# Shaping a nanobody against a Kribbella DUF222 protein

The target is a DUF222 domain-containing protein from Kribbella, and the sequence used may be one domain of it. The site is mostly helical, mixing nonpolar side chains with polar and acidic ones.

Target sequence: MDDRAVETMSGDELLSDADVIETAIEELLARRHQVIRRLDEIRYAEEIGAHDTARLIEKRYRLDPTEARRRVRLALALPKHPTVAAALAAPGHDLPDDAVVLSSAQADAIVSALEKLPQRANIPVEELDAAAGAMVEAARHMNPSDLRSLGEQVRNILDTDGPEPREAAARAREEVWVKKADDGVKFGGYLAGENAEKLQTVL

Starting nanobody (VHH): QVQLQESGGGLVQPGGSLRLSCAASGSTSGIQAMGWYRQAPGKQREPVAISLPQGIAMYAEPVKGRFTISRDNAQNKVYLQMNSLKPEDTAVYYCWLKQSGRSRGSWGQGTQVTVSS

Modelled complex:
Amino acid sequence: MDDRAVETMSGDELLSDADVIETAIEELLARRHQVIRRLDEIRYAEEIGAHDTARLIEKRYRLDPTEARRRVRLALALPKHPTVAAALAAPGHDLPDDAVVLSSAQADAIVSALEKLPQRANIPVEELDAAAGAMVEAARHMNPSDLRSLGEQVRNILDTDGPEPREAAARAREEVWVKKADDGVKFGGYLAGENAEKLQTVL
Amino acid sequence: QVQLQESGGGLVQPGGSLRLSCAASGSTSGIQAMGWYRQAPGKQREPVAISLPQGIAMYAEPVKGRFTISRDNAQNKVYLQMNSLKPEDTAVYYCWLKQSGRSRGSWGQGTQVTVSS
């Protein structure tokens, strides 16, 4: 991409170039998942004296620990969800024109939601694949936050033992704090269920 | 904002059938999923069924084979056909939907279903 060409481009040309850039970024992210997965499979971090793959990439690229763990978690989870993995943007990808192509963030949202299902739930592979496929189709019009919210509902249906204790625990964690700052207030906390909905309504 | 209105609840004998309807009105663009939850007295709200894109329907285990969810996308309606009803199906049934670009789903007011002889 030529930096000087940007100043001479029309809005349509700029948007077209932005689309090319986004595609290239997502292809690189898809490759990075594969690289991280393989580094973990061969236990390369341990071979060179690092504690694990997440610690290796955390130090090497100066990532926050949560981000490093997120990258490894996603890389290791993707092969377990072939419908999601197949929908990622990859070099030489040959999908029908109307097929959904996921961003890495969308794939992370879907996979993270499904990975929260406990092993004891013993979900049939066919149901899990169908759920993943439905969420991939939803991604046509849903951002990662939308997909996480949808995934919670999908998970609630798949795990009949899961949602009841979680709602009670969420209600028990409700708290709100307010403190004075300069010319206003700072506030924060956690609200669940009906109280969370009431707050969203006033904002 | 979107409004959801349930209908079709009522009293039915065990083994009977009911069909719930839910109509969405107002700001209805971008509806991606619609579904049903229920809450029995003294219990927490639990999922029943969800209609996802591409005609994918998912059902909670207690209702599989007995309940069928369907949608009319042109009218922004979702239906729940409930067959072989049991006393344990007695609950308030809530319509739910999820729109793209909204961080939260939207809920209806609920409709009572009572299964009793």

Numbering runs sequentially along each chain, without an antibody scheme. All structures and outcomes here are computed from predicted interfaces rather than measured. Each step makes one substitution in the best design so far and is compared with that design.

## CDR2 and the helix around target Ala134

Step 1 changes binder glutamine 54 to glutamate. The glutamine, in CDR2, lies against target Glu137 and hydrogen-bonds to it. The variant is a comparable predicted binder and is not kept. Glu54 bonds to target His141 instead, while binder Pro53 loses target Ala138, so gains and losses may cancel.

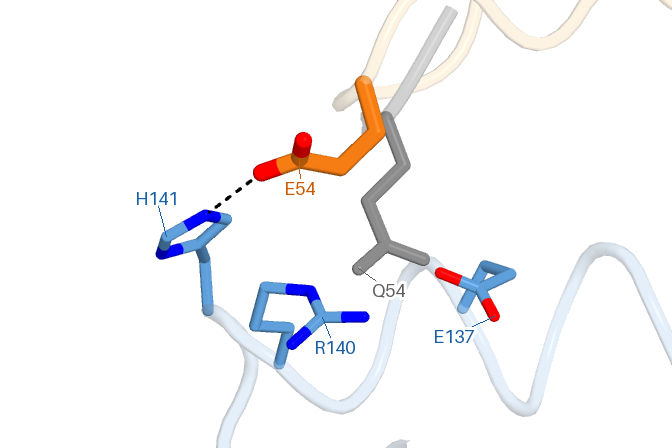
Glutamine 54 (gray) to glutamate (orange), with target Glu137, Arg140 and His141 (blue). Dashes in these pictures mark polar contacts in a single prediction; the text goes by what most predictions agree on, which may be fewer bonds.

Step 2 changes leucine 52 to valine, where the leucine rests on target Ala134 and Leu150. This is a far poorer predicted binder, so Leu52 stays. No reliable pose emerges. Valine is shorter and branches next to the backbone, a shape that may fit this nonpolar patch badly.

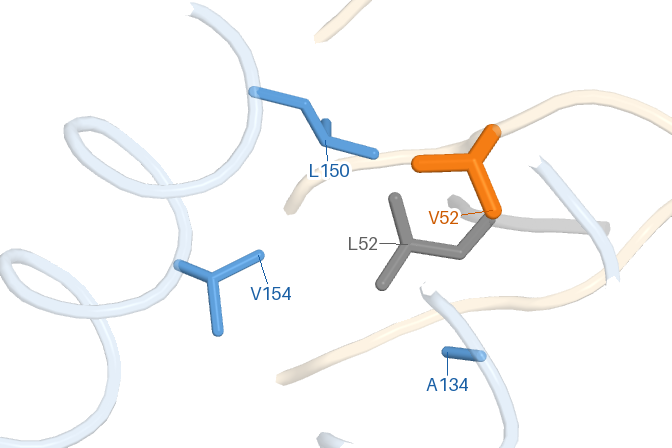
Leucine 52 to valine, with target Ala134, Leu150 and Val154.

## CDR1 and CDR3 around target Met142

Step 3 changes serine 100 to alanine in CDR3. The serine hydrogen-bonds to the backbone of target His141. The result is a better predicted binder and is carried forward. Ala100 sits against target His141 and Met142, suggesting that a small nonpolar contact is worth more here than a hydrogen bond that competes with water.

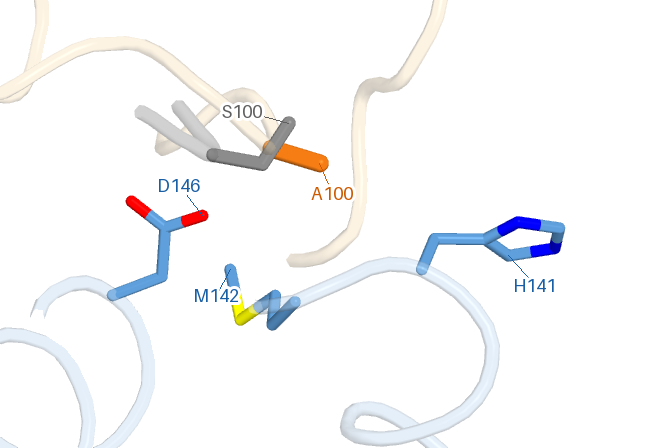
Serine 100 to alanine, with target His141, Met142 and Asp146.

In CDR1, step 4 changes glutamine 32 to leucine. The glutamine touches target His141 and Met142. Leucine makes a poorer predicted binder and is dropped. It meets target Met142 and Asp146, and the pose shifts, taking binder Pro53 and Gln54 off target Glu137. Giving up the histidine contact may be part of the cost.

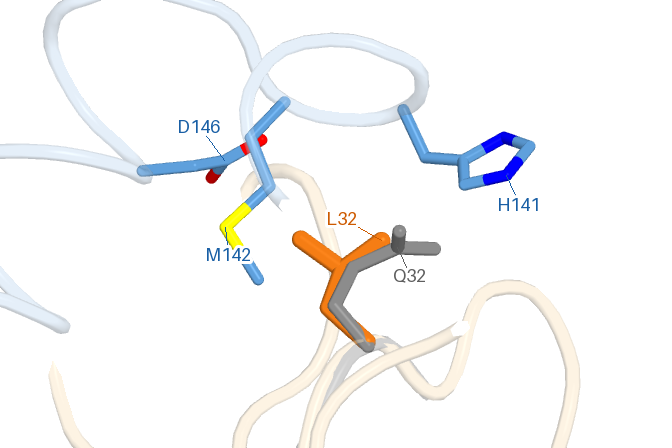
Glutamine 32 to leucine, with target His141, Met142 and Asp146.

Step 5 changes lysine 98 to arginine in CDR3. The lysine lies along target Met142 and forms a salt bridge with Asp146. Although the charge is preserved, the variant is a much poorer predicted binder and is discarded. Its placement is uncertain, but arginine's broad guanidinium group may be too bulky here.

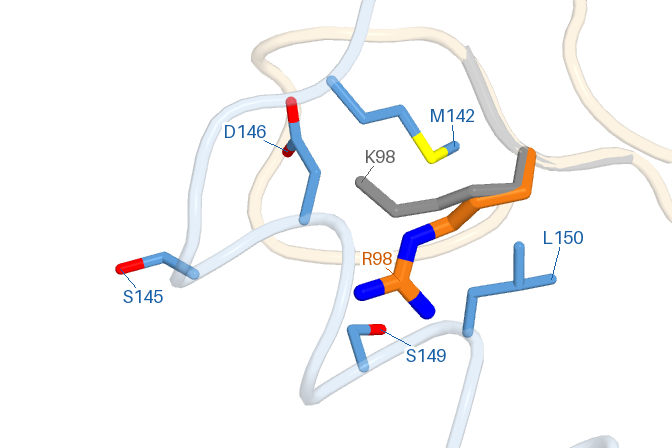
Lysine 98 to arginine, overlaid on the earlier pose, with target Met142, Asp146, Ser149 and Leu150.

## CDR1 and CDR2 across the helical face

Step 6 changes leucine 52 to isoleucine. The leucine now contacts target Ala134, Leu150 and Val154. A far poorer predicted binder results, and leucine is retained. Ile52 loses Val154, and in the shifted pose binder Pro53 leaves target Glu137 and Ala138. Isoleucine and valine both branch at the beta carbon, so shape probably matters here beyond hydrophobicity.

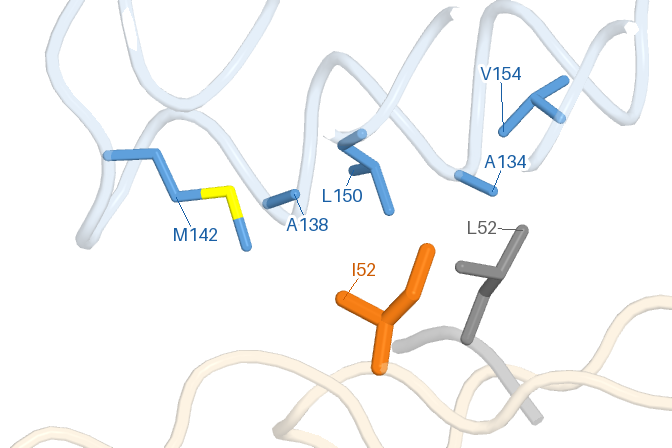
Leucine 52 to isoleucine, with target Ala134, Leu150 and Val154.

Step 7 changes methionine 58 to valine in CDR2. The methionine spans target Ala131, Val154 and Leu158. Valine gives a much poorer predicted binder and is set aside. There is no dependable pose to inspect, though a short, branched side chain probably cannot cover the same stretch of nonpolar surface.

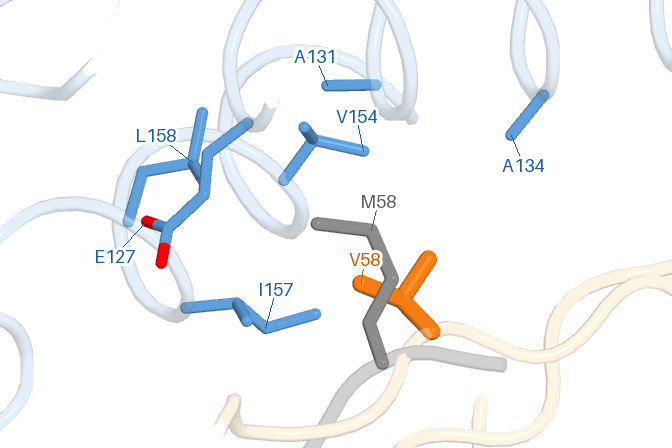
Methionine 58 to valine, with target Ala131, Val154 and Leu158.

In step 8 the substitution is proline 53 to valine. The proline ring lies against target Glu137 and Ala138. The variant is a far poorer predicted binder, so proline remains. The nanobody sits differently, with Val53 only grazing target Gln153. Proline's restricted backbone may hold CDR2 in the shape its neighbours need.

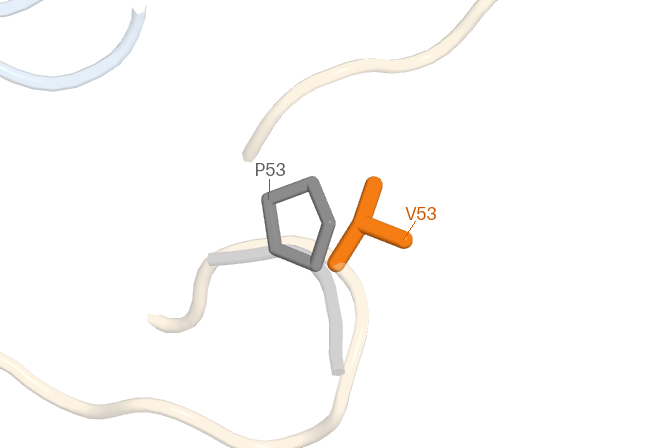
Proline 53 to valine, with the old binder overlaid on the new pose.

Step 9 changes tyrosine 59 to arginine, at a CDR2 position that just brushes target Ile157. This makes a much poorer predicted binder, with no trustworthy pose, and is not kept. So faint a contact does not explain the loss. The aromatic ring may support the nanobody's own structure, or the added charge may be disruptive.

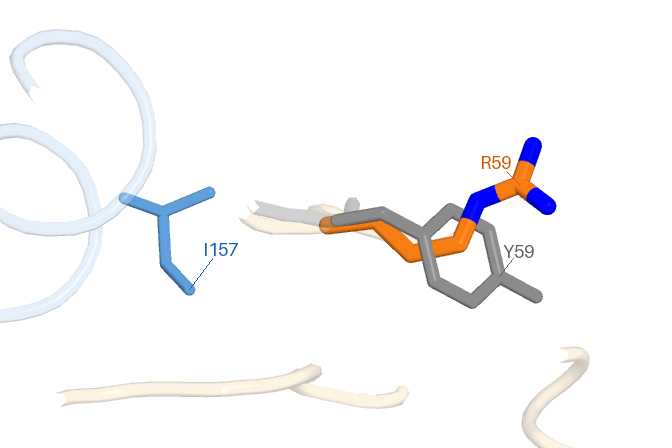
Tyrosine 59 to arginine, overlaid on the earlier pose, with target Ile157.

Step 10 changes glutamine 32 to phenylalanine, replacing the amide beside target His141 and Met142. The design is a poorer predicted binder, and Gln32 stays. The ring reaches target Met142 and Leu150, while binder Lys98 loses its packing against target Asp146. Both nonpolar replacements give up His141, which suggests that polar glutamine suits this spot better.

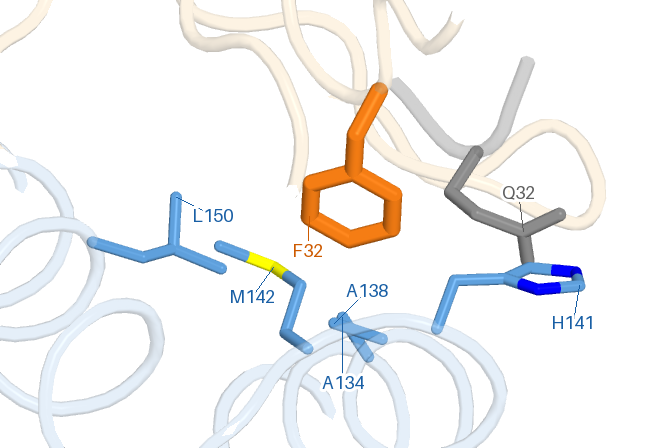
Glutamine 32 to phenylalanine, with target His141, Met142 and Leu150.

Step 11 changes isoleucine 50 to threonine in CDR2, where the isoleucine leans on target Ile157. Threonine yields a poorer predicted binder and is dropped. The nanobody adopts another pose, in which Thr50 has no consistent partner. A smaller, more polar side chain probably covers Ile157 less well.

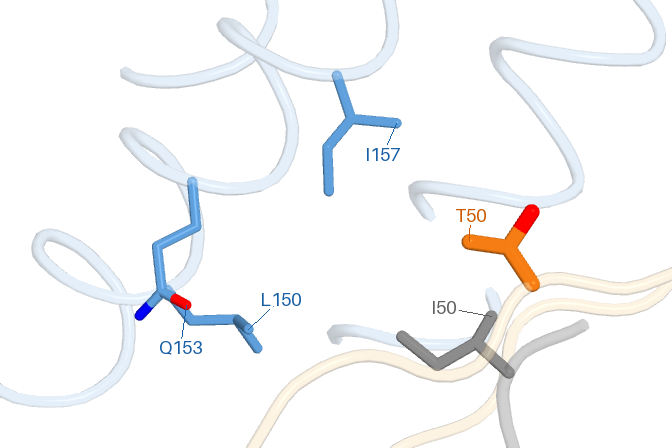
Isoleucine 50 to threonine, with target Leu150, Gln153 and Ile157.

## CDR3 along the helix bearing target Asp146

Step 12 changes lysine 98 to leucine. The lysine touches target Met142 and pairs with the charge of Asp146. The variant is a better predicted binder and becomes the best design so far. Leu98 loses the salt bridge but nestles against target Met142, Ser149 and Leu150. Taken with the arginine result, this suggests that a compact nonpolar fit matters more here than positive charge.

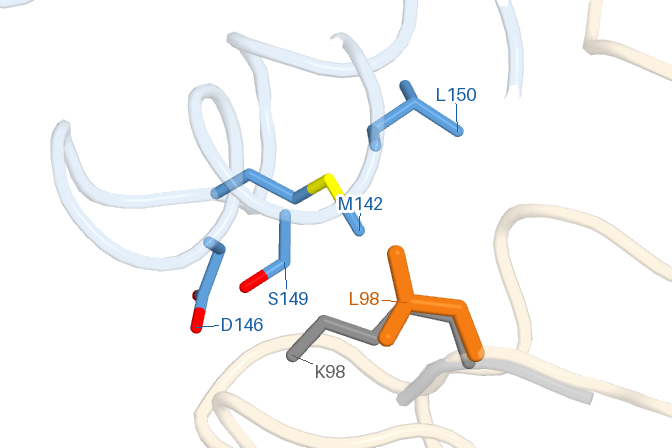
Lysine 98 to leucine, with target Met142, Asp146, Ser149 and Leu150.

Step 13 changes glycine 105 to leucine. The glycine makes no lasting contact with the target. Leucine gives a better predicted binder and is carried forward. It lies against target Gln153, and other contacts appear, including binder Ser103 with target Ser145 and binder Met58 with target Glu127. The side chain probably adds buried surface, and replacing flexible glycine may also steady CDR3.

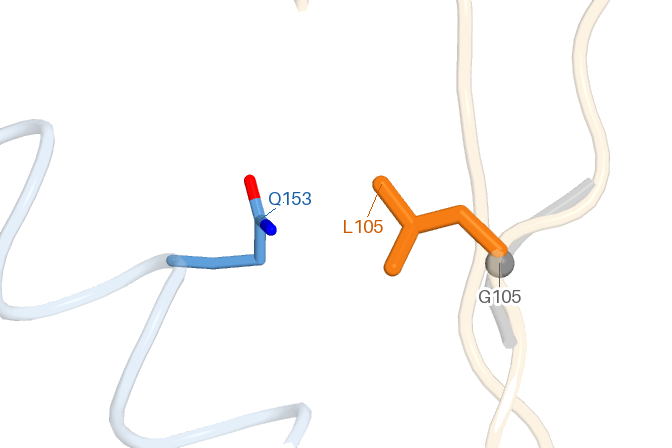
Glycine 105 to leucine, with target Gln153.

## CDR2 and CDR3 at the margins of the site

Step 14 changes glutamine 54 to glutamate in the updated design, where the glutamine still hydrogen-bonds to target Glu137. As a predicted binder it is about equal, and Gln54 remains. Glu54 stays against Glu137 but loses the hydrogen bond and brings two negative charges together. The contacts do not explain why this is tolerated.

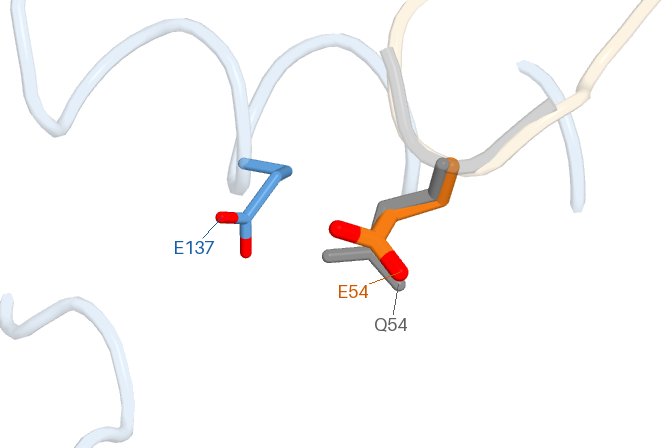
Glutamine 54 to glutamate, with target Glu137.

Step 15 changes serine 103 to asparagine in CDR3. The serine touches target Ser145, and its backbone hydrogen-bonds to target Ser149. The result is a similar predicted binder and is not adopted. Asn103 keeps both contacts and adds a backbone bond to target Asp146, while binder Ala100 loses target Met142. These changes may offset each other.

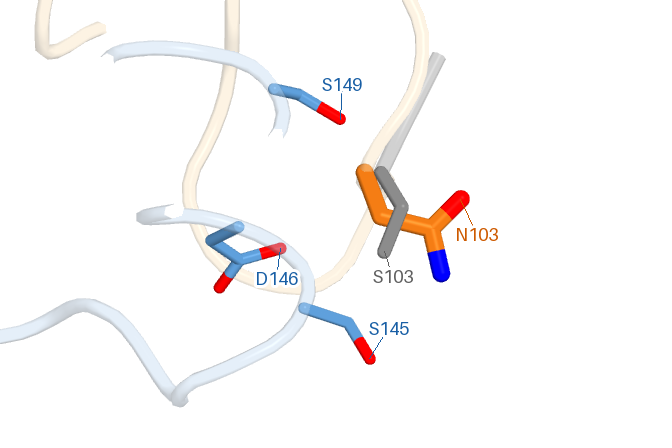
Serine 103 to asparagine, with target Ser145, Asp146 and Ser149.

Step 16 changes arginine 104 to aspartate, reversing the charge of a CDR3 residue with no regular target partner. The variant is neither a better nor a poorer predicted binder, so arginine stays. Asp104 also finds no partner, which probably explains the indifference.

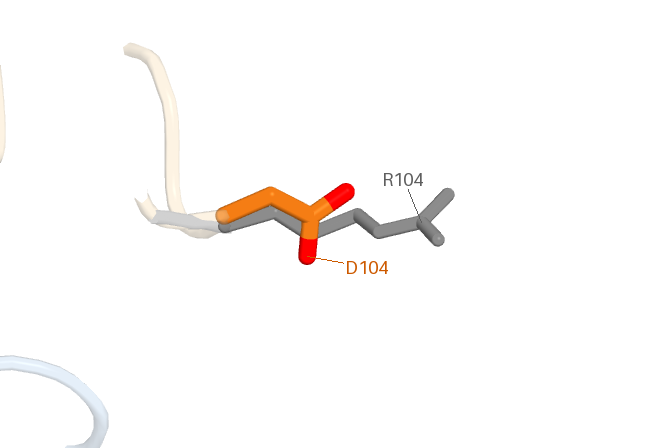
Arginine 104 to aspartate, with no target residue near enough to draw.

Step 17 changes tyrosine 59 to tryptophan, where the tyrosine only skims target Ile157. It makes a comparable predicted binder and is not kept. Trp59 touches Ile157 just as lightly. Since tryptophan is tolerated and arginine is not, an uncharged aromatic side chain may be what this position needs.

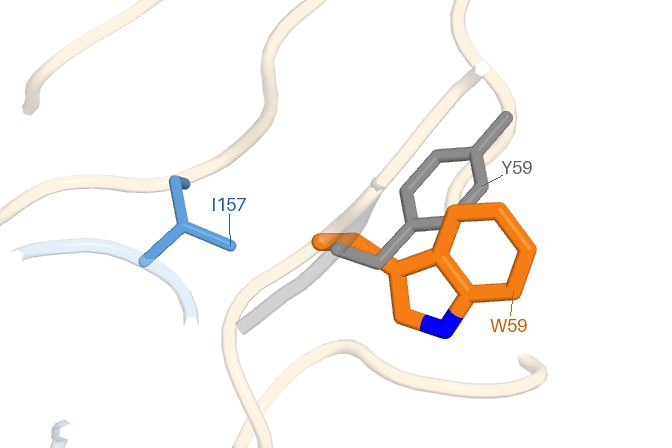
Tyrosine 59 to tryptophan, with target Ile157.

## The whole interface

The best design overall carries serine 100 to alanine, lysine 98 to leucine and glycine 105 to leucine, all in CDR3. It is a far better predicted binder than the start, and its interface is modelled with confidence.

Final sequence: QVQLQESGGGLVQPGGSLRLSCAASGSTSGIQAMGWYRQAPGKQREPVAISLPQGIAMYAEPVKGRFTISRDNAQNKVYLQMNSLKPEDTAVYYCWLLQAGRSRLSWGQGTQVTVSS

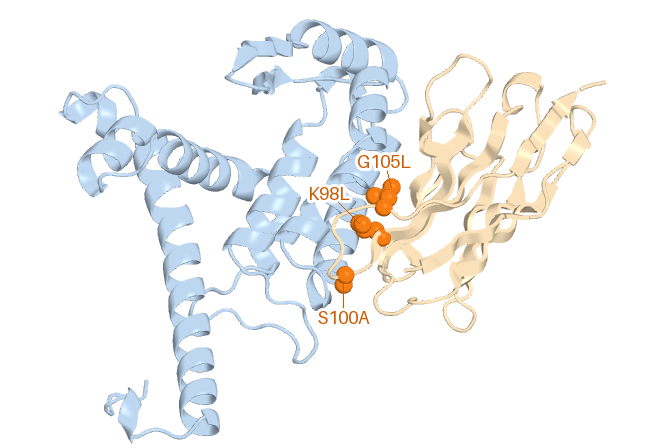
The final complex, with the target pale blue, the binder pale orange and the substituted side chains as orange spheres.

The predictions favor closely fitted nonpolar side chains in CDR2: Ile50 on target Ile157, Leu52 on target Ala134, Leu150 and Val154, rigid Pro53 on target Glu137 and Ala138, and long Met58 on target Ala131 and Leu158. In CDR3 they favor leucine at 98 and a small alanine at 100 around target Met142, plus leucine at 105 against target Gln153.

Polar contacts accompany this packing. Binder Gln32 is preferred beside target His141, and the CDR3 backbone bonds to target Asp146 and Ser149. In the framework, left untested, Tyr37 bonds to target Gln153 and Asn156, Gln44 bonds to target Glu167, and Lys64 pairs with target Glu127.

Binder positions 54, 103 and 104 tolerate the substitutions tried, and 59 accepts either tyrosine or tryptophan. The predictions favor avoiding beta-branched replacements at 52, 53 and 58, threonine at 50, leucine or phenylalanine at 32, and arginine at 59 or 98.